The target is a TlpA family protein disulfide reductase from Nevskiaceae, possibly just one domain of it. The site takes in a loop carrying Trp59 and Cys60, the helix that follows with Ile64 and Gln65, and neighbouring loops bearing Arg107, Trp128, Arg129 and Tyr149.

Target sequence: MPKLLSAALLALACALPAQAATIGDMAPEAAGVVLSGPEGIKLSQLKGRVVIVDFWASWCGPCIQAMPELDAMRADLHKKGYGDKFEVLGVSIDRNVEDARRFAKARPVTYPLVVDQLGFAPRFYEVWRLPATYLVAQDGRISMVYHGYGAGFTEDLKQRVIALMNKK

The binder is an antibody Fv, and residues are numbered sequentially along each chain.

Starting design: VH: EVQLVESGGGLVQPGGSLRLSCAASGYTFSRYYMNWVRQAPGKGLEWVGWIDTGSGSTTYAADFKRRFTFSLDTSKSTAYLQMNSLRAEDTAVYYCAKAGTDEKDGAFAFDVWGQGTLVTVSS VL: DIQMTQSPSSLSASVGDRVTITCSASQDIDEFLNWYQQKPGKAPKVLIYFADKLLSGVPSRFSGSGSGTDFTLTISSLQPEDFATYYCQQNLEFPYTFGQGTKVEIK

The predicted pose of the binder on its target:
Amino acid sequence: MPKLLSAALLALACALPAQAATIGDMAPEAAGVVLSGPEGIKLSQLKGRVVIVDFWASWCGPCIQAMPELDAMRADLHKKGYGDKFEVLGVSIDRNVEDARRFAKARPVTYPLVVDQLGFAPRFYEVWRLPATYLVAQDGRISMVYHGYGAGFTEDLKQRVIALMNKK
Amino acid sequence: EVQLVESGGGLVQPGGSLRLSCAASGYTFSRYYMNWVRQAPGKGLEWVGWIDTGSGSTTYAADFKRRFTFSLDTSKSTAYLQMNSLRAEDTAVYYCAKAGTDEKDGAFAFDVWGQGTLVTVSS
Amino acid sequence: DIQMTQSPSSLSASVGDRVTITCSASQDIDEFLNWYQQKPGKAPKVLIYFADKLLSGVPSRFSGSGSGTDFTLTISSLQPEDFATYYCQQNLEFPYTFGQGTKVEIK
């Protein structure tokens, strides 16, 4: 009898997707301690918009270059009237929230930032290197994944965001 | 265990060319940046550049951009440094060094180095 | 390019001494400063990343501090295996640059 309860718990655990988030999959939830932006903001609340989920950390040198470019791209698209259709959500993988808070204060961006100090989102997304950038379509599915930062990243990402926002 | 082994160093005349190899083992080659660093005899360390072993994207320090080229053979987990138009001031020990990816392996600091290979540029 | 300047260029010390090495950046690099140890004939080995974070397996007698432009590596009680050359390195922006090195010698 005790092994039937163990089997039931294992079957319930197997019902949860344990997957590396790939193109076409539903994007895993992204949430955490809010450093800036609306209280309690999380990816599921942004369904209906195109969302960039950007994983970062206070110790990530390449994020220093990438985050201002994302912020500028967002500001440009919001200035052009796409604010209701597009958002960026920055998700820190810092284990110490105060490290992320100091970074955000010293290098502010205008898009929402959260800290997933428990490591839920990076584990379900299988983030293995920073920056890691997920383009999420209006239906919540991943449209594109970027691991790292390189030449043409921001322009490619911007073109894909615009393409998604212009589709029904 | 994680290891990097450089090879291909030697004596070369000014204006010559040489290709260095960095054979990697003990980790997933495609997940980490590979750096090249040189050290002239009795001098300090100088960053040559890096290559993203997953995407092939490269960045060079300005002094090397025209003469040095990074490449990969991913089937052999090996990075290459092609050096052309060599000068006497290129005489150095050349290291490859793996950058980390998170706090366990030093973030983007160079957590594993090869033992180096000597390049001597002399008439 | 960000220039990194170490001081002193060399020092002599005895086992058990407290050793302090400084590193100055030519511009603000936040905490993007790493420390490496290099013994003669060997490759460098990273000790500290992000100014003050110790790599696993590095003895606790090593510590780093600083932010912005001024950084310090401290060895609280020098051991025989600590006689080496130490380099700081900024990794905030390309090209990554190293200090000229500080040689720690036995007195």
């Amino acid at each position: 009898m005790p092994k039937l309860l163990s089997a039931a718990l294992l079957a319930l655990a197997c019902a949860l997707p344990a997957q590396a988030a790939t193109i076409g999959d539903m994007a895993p939830e992204a949430a955490g301690v809010v450093l800036s932006g609306p209280e309690g903001i999380k990816l599921s609340q942004l369904k209906g918009r195109v969302v960039i989920v950007d994983f970062w950390a206070s110790w990530c040198g390449p994020c220093i270059q990438a985050m201002p470019e994302l912020d500028a791209m967002r500001a440009d698209l919001h200035k052009k009237g796409y604010g209701d259709k597009f958002e960026v959500l920055g998700v820190s993988i810092d284990r110490n929230v105060e490290d992320a808070r100091r970074f955000a204060k010293a290098r502010p961006v205008t898009y929402p930032l959260v800290v997933d100090q428990l490591g839920f989102a990076p584990r379900f997304y299988e983030v293995w290197r920073l920056p890691a950038t997920y383009l999420v379509a209006q239906d919540g599915r991943i449209s594109m994944v970027y691991h790292g930062y390189g030449a043409g990243f921001t322009e490619d990402l911007k073109q894909r965001v615009i393409a998604l926002m212009n589709k029904k | 265990e994680v290891q990097l082994v450089e090879s291909g160093g030697g004596l070369v005349q000014p204006g010559g060319s040489l290709r260095l190899s960095c054979a990697a083992s003990g980790y997933t080659f495609s997940r980490y940046y590979m750096n090249w660093v040189r050290q002239a005899p009795g001098k300090g360390l100088e960053w040559v550049g890096w290559i993203d072993t997953g995407s092939g994207s490269t960045t060079y320090a300005a002094d090397f951009k025209r003469r040095f080229t990074f490449s990969l053979d991913t089937s052999k987990s090996t990075a290459y440094l092609q050096m052309n138009s060599l000068r006497a001031e290129d005489t150095a020990v050349y290291y490859c060094a793996k950058a980390g990816t998170d706090e366990k392996d030093g973030a983007f600091a160079f957590d594993v180095w090869g033992q180096g290979t000597l390049v001597t540029v002399s008439s | 390019d960000i220039q990194m300047t170490q001081s002193p260029s060399s020092l002599s010390a005895s086992v058990g001494d407290r050793v302090t090495i400084t590193c100055s950046a030519s511009q603000d690099i936040d905490e993007f400063l790493n420390w490496y140890q290099q013994k003669p004939g060997k490759a460098p080995k990273v000790l500290i990343y992000f100014a003050d974070k110790l790599l696993s397996g590095v003895p606790s007698r090593f510590s780093g501090s600083g932010s912005g432009t001024d950084f310090t590596l401290t060895i609280s009680s020098l051991q025989p295996e600590d006689f080496a050359t130490y380099y700081c390195q900024q990794n905030l922006e390309f090209p990554y640059t190293f200090g000229q090195g500080t040689k720690v010698e036995i007195k």

Nothing here is measured in the lab; every structure and outcome is a computed prediction.

The first design is heavy-chain F108Y, in CDR-H3, where the phenylalanine rests against the target's Trp59, Cys60 and Pro62. Once it is introduced, the predicted interaction stays about the same. Tyr108 keeps those contacts and hydrogen-bonds to the target's Leu130 backbone, while heavy-chain Arg31 gains a backbone hydrogen bond to the target's Arg129. Perhaps the new bonds only repay the cost of burying a hydroxyl. The starting design stays.

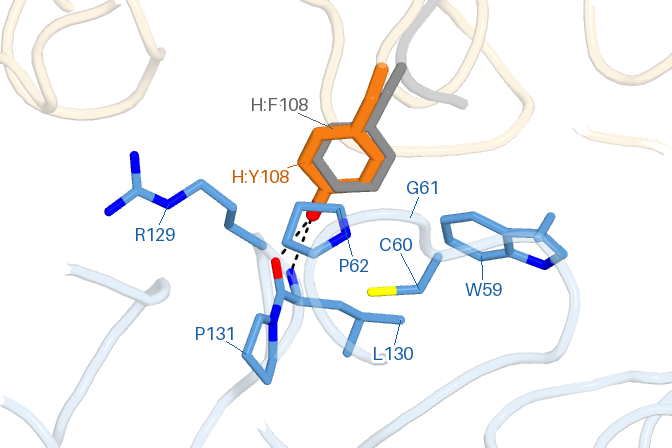
Heavy-chain F108Y near the target's Trp59, Pro62 and Leu130, with the old side chain gray, the new one orange and target residues blue. Here and below, any dashes link polar atoms that lie close in one sampled model; the text counts only contacts that most of the models share.

Next is heavy-chain A99Q + D102E with light-chain L92D. Ala99 makes no steady contact, Asp102 grazes the target's Trp59, and Leu92 leans on its Ile64 while making a backbone hydrogen bond to Gln65. Predicted affinity is far worse, and the model cannot place the binder with confidence. A carboxylate beside greasy Ile64 is a plausible culprit, though the mutations cannot be separated.

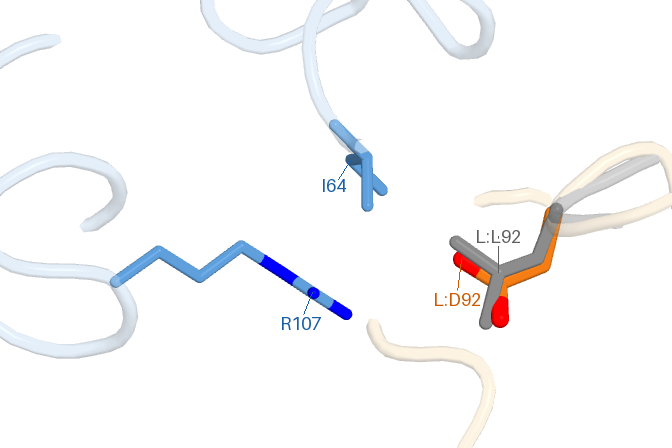
Light-chain L92D with the target's Ile64 and Arg107.

Heavy-chain T101L + E103P comes with light-chain F50Y. Thr101 touches the target's Arg129, Glu103 its Trp59, and Phe50 both Ser58 and Trp59. Should these be adopted, the target is expected to be held more weakly. Leu101 and Pro103 keep their partners, but Tyr50 hardly reaches its own, and heavy-chain Ala107 leaves Trp59. New contacts appear elsewhere, yet a looser fit around Trp59 may outweigh them.

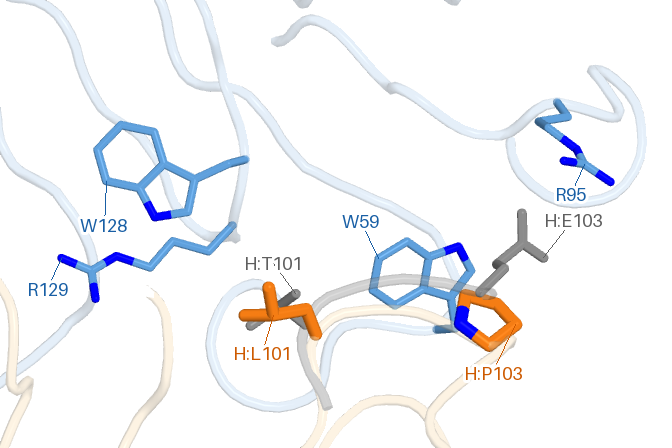
Heavy-chain T101L + E103P near the target's Trp59, Trp128 and Arg129.

Another design combines heavy-chain Y33F with light-chain F32Y + N91G. Tyr33 lies against the target's Arg129, Phe32 nestles among Trp59, Cys60, Gly61 and Ile64, and Asn91 brushes Gly61. In this model, the set leaves the binder far worse at binding, with no reliable pose. Removing one hydroxyl, crowding in another or loosening CDR-L3 with glycine could each be responsible.

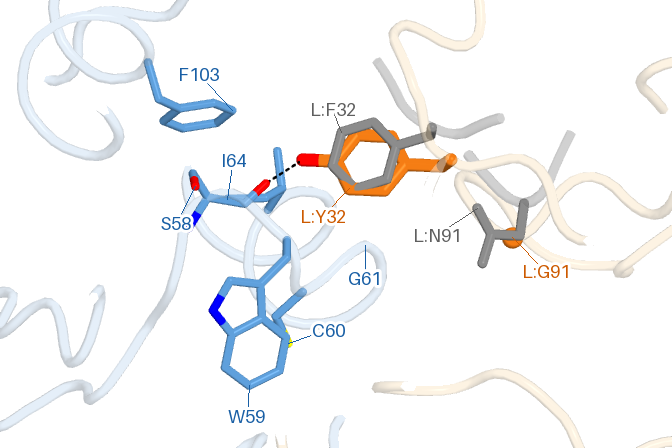
Light-chain F32Y + N91G by the target's Trp59, Gly61 and Ile64.

Heavy-chain T101E + E103W + A107I reworks CDR-H3, where Thr101 meets the target's Arg129 and the other two meet Trp59. With these in place, the predicted interaction weakens sharply and the pose becomes uncertain. Glutamate might seem a natural partner for Arg129, but two bulkier residues around Trp59 may simply not fit.

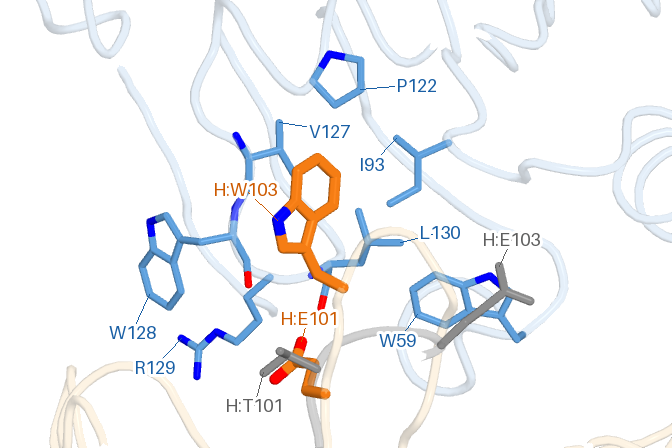
Heavy-chain E103W + T101E, laid onto the earlier design's pose, near the target's Trp59, Trp128 and Arg129.

Heavy-chain D52R reverses the charge of a CDR-H2 residue that forms a salt bridge with the target's Arg129. Predicted affinity worsens. Arg52 turns to the target's His147, hydrogen-bonding to its backbone and that of Pro131. Heavy-chain Tyr33 slips from Arg129 to Pro131, and heavy-chain Glu103 ends up near the like-charged target Asp99. The new bonds apparently cannot replace the ion pair.

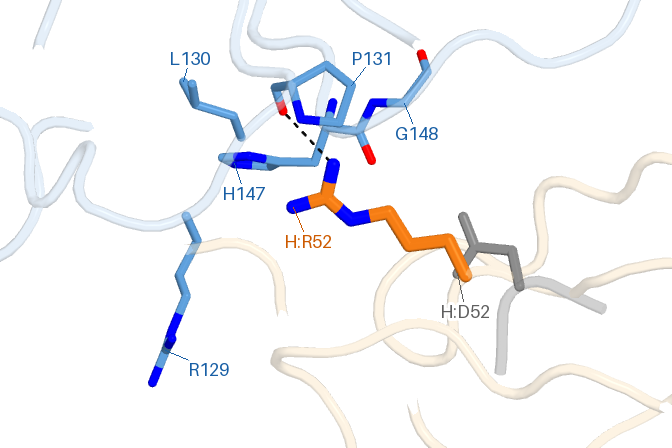
Heavy-chain D52R with the target's Arg129, Pro131 and His147.

Light-chain F32W enlarges the CDR-L1 ring that sits against the target's Trp59, Cys60, Gly61 and Ile64. Should it be adopted, the target is expected to be held far more weakly. No dependable pose emerges. A ring lying so close to the target's backbone probably has no room to grow into an indole.

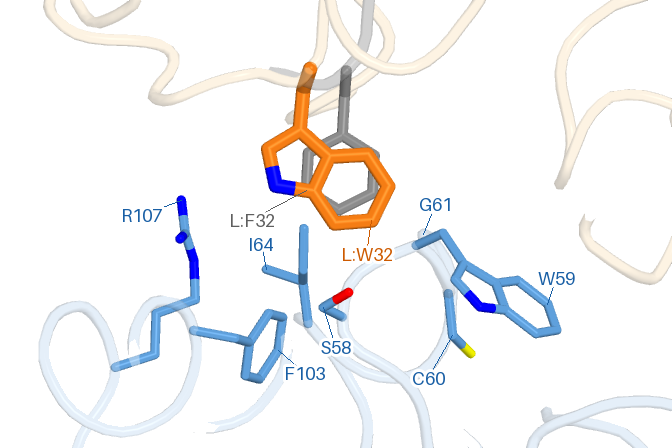
Light-chain F32W among the target's Trp59, Cys60, Gly61 and Ile64.

Heavy-chain Y33H changes the CDR-H1 ring lying against the target's Arg129. In this model, it appears to leave the binder worse at binding. His33 only skims the arginine, likely because a smaller, more polar ring makes a poorer platform for that long, cationic side chain.

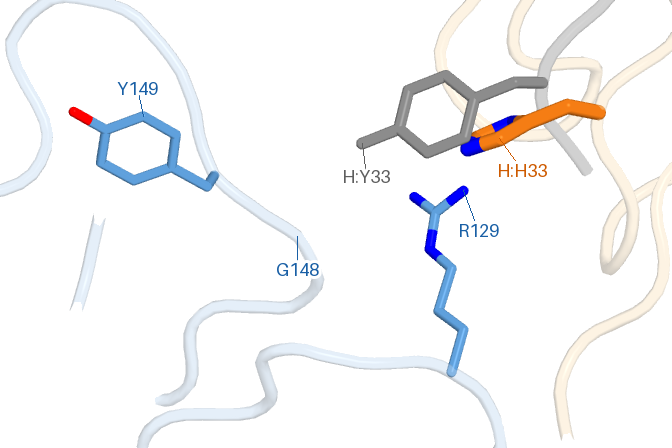
Heavy-chain Y33H with the target's Arg129, Gly148 and Tyr149.

Heavy-chain R31K + Y33F + F108N alters the residues touching, respectively, the target's Trp128, its Arg129, and the patch of Trp59, Cys60 and Pro62. Once these are introduced, the predicted interaction weakens greatly, and the model finds no convincing placement. Losing the ring at 108 could leave that nonpolar patch uncovered, but Y33F, again tested only in company, may contribute.

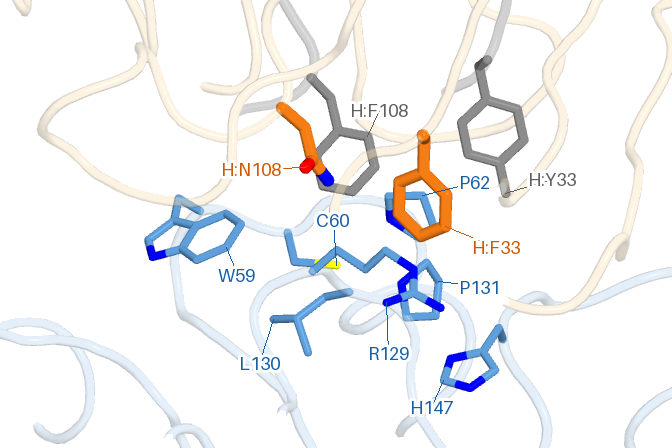
Heavy-chain F108N + Y33F near the target's Trp59, Pro62 and Arg129.

Heavy-chain F108Y returns with light-chain L92V + E93Y. Phe108 covers the target's Trp59, Cys60 and Pro62, Leu92 meets Ile64 and Gln65, and Glu93 scarcely reaches Gln65. Predicted affinity improves, and all three mutations are carried forward. Tyr108 again bonds to the Leu130 backbone, Val92 keeps the leucine's contacts, and Tyr93 lies against Ile64 while hydrogen-bonding to the target's Arg107. Since F108Y alone made little difference, the gain probably needs the light-chain pair, with tyrosine well suited to a spot offering both nonpolar surface and a polar partner.

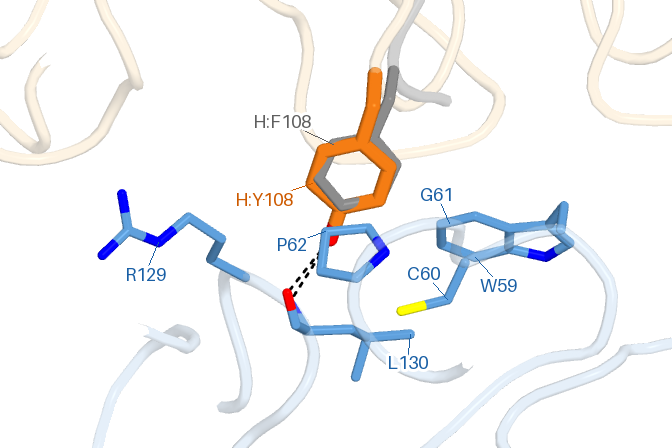
Heavy-chain F108Y with the target's Trp59, Cys60, Pro62 and Leu130.

Light-chain F32W is now tried on this background, again replacing the ring that meets the target's Trp59, Cys60, Gly61 and Ile64. Should it be adopted, the target is expected to be held far more weakly than by the best design so far. The pose is again unreliable, suggesting that the nearby changes make no extra room.

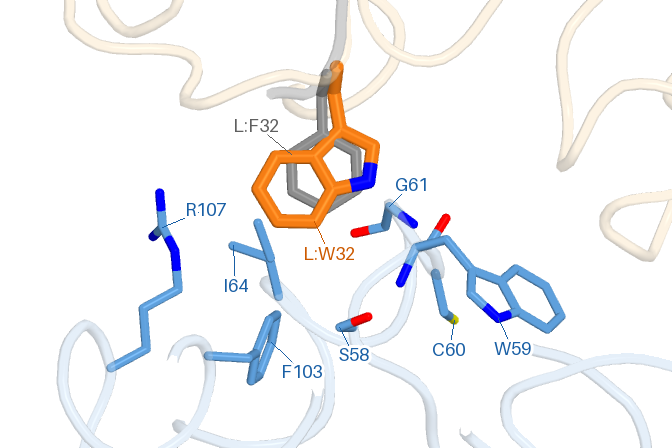
Light-chain F32W beside the target's Trp59, Gly61, Ile64 and Phe103.

Heavy-chain T53A + G54L comes with light-chain D30L. Neither CDR-H2 residue has a steady target contact, while Asp30 forms a salt bridge with the target's Arg107. In this model, the set leaves the binder better at binding, and it becomes the best design so far. Ala53 still makes no steady contact, Leu54 reaches the target's Trp128 and His147, and Leu30 lies along Arg107. Added nonpolar contact may more than repay the lost salt bridge, though no single mutation can take the credit.

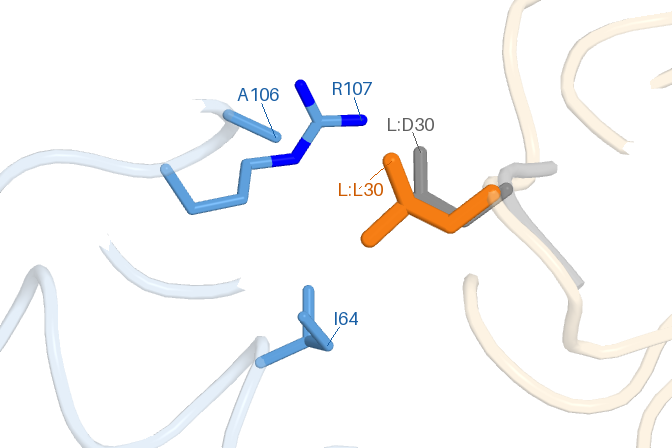
Light-chain D30L near the target's Ile64, Ala106 and Arg107.

Next comes heavy-chain R31Y + Y32W + E103S. Arg31 rests on the target's Trp128 and makes a backbone hydrogen bond to Arg129, Tyr32 grazes Arg129, and Glu103 touches Trp59. Once these are introduced, the predicted interaction weakens markedly. All three replacements keep those contacts, and light-chain Phe94 gains one with the target's Gln65. Heavy-chain Ser57 loses a hydrogen bond to the target's Ala151 backbone and heavy-chain Asp102 leaves Trp59, but such modest shifts hardly explain so large a drop.

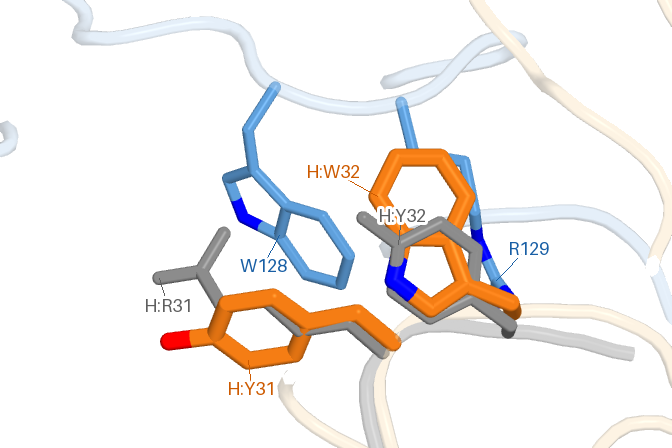
Heavy-chain R31Y + Y32W with the target's Trp128 and Arg129.

Heavy-chain Y33Q replaces a tyrosine that by now both supports the target's Arg129 and hydrogen-bonds to its Tyr149 backbone. Predicted affinity worsens. Gln33 makes only glancing contact with Arg129, the hydrogen bond is gone, and heavy-chain Asp102 comes off Trp59. As with histidine, the likely problem is losing tyrosine's broad face and reach.

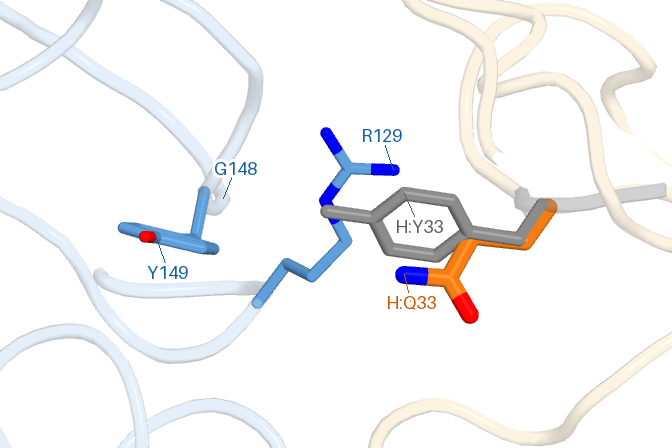
Heavy-chain Y33Q by the target's Arg129, Gly148 and Tyr149.

Heavy-chain G100S adds a side chain at a CDR-H3 position with no steady target contact. With it, the target is expected to be held more tightly, and the mutation is kept. Ser100 makes no steady contact either, and heavy-chain Asp102 loses its touch on the target's Trp59, so the contacts do not explain the gain. Serine may restrain the loop in a useful shape.

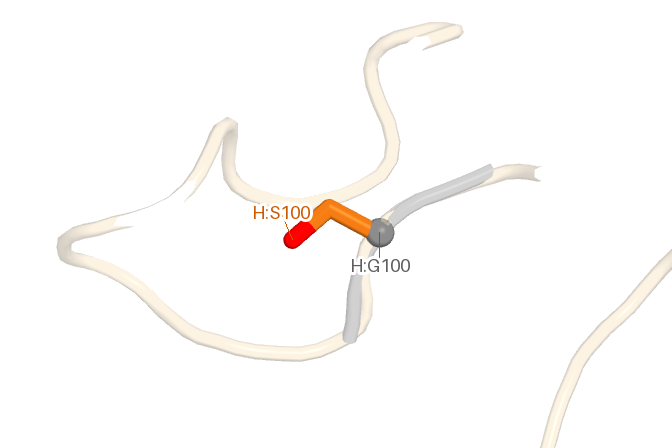
Heavy-chain G100S, with no target residue close enough to be drawn.

This is the best design overall, carrying heavy-chain T53A + G54L + G100S + F108Y and light-chain D30L + L92V + E93Y. It is predicted to bind far better than the start, with a confidently modelled interface.

Final design: VH: EVQLVESGGGLVQPGGSLRLSCAASGYTFSRYYMNWVRQAPGKGLEWVGWIDALSGSTTYAADFKRRFTFSLDTSKSTAYLQMNSLRAEDTAVYYCAKASTDEKDGAYAFDVWGQGTLVTVSS VL: DIQMTQSPSSLSASVGDRVTITCSASQDILEFLNWYQQKPGKAPKVLIYFADKLLSGVPSRFSGSGSGTDFTLTISSLQPEDFATYYCQQNVYFPYTFGQGTKVEIK

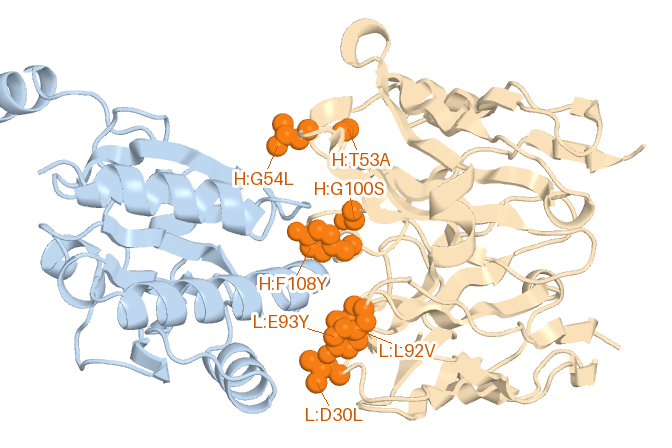
The whole final complex, with the target pale blue, the binder pale orange and side chains that differ from the start as orange spheres.

The predictions favor a binder that closely covers the target's Trp59 loop and cradles its Arg129. The loop wants phenylalanine at light-chain 32 and either phenylalanine or tyrosine at heavy-chain 108, with light-chain Phe50 and heavy-chain Glu103 alongside. Arg129 wants the negative charge of heavy-chain Asp52 and the ring of heavy-chain Tyr33.

Around that core, the predictions favor nonpolar and aromatic side chains, though these arrived in groups: heavy-chain Leu54 against the target's Trp128 and His147, and light-chain Leu30, Val92 and Tyr93 around its Ile64 and Arg107. Behind the interface, serine is preferred to glycine at heavy-chain 100. Avoid tryptophan at light-chain 32, arginine at heavy-chain 52, and histidine or glutamine at heavy-chain 33. On less direct evidence, also avoid a charge at light-chain 92 and extra CDR-H3 bulk around the target's Trp59.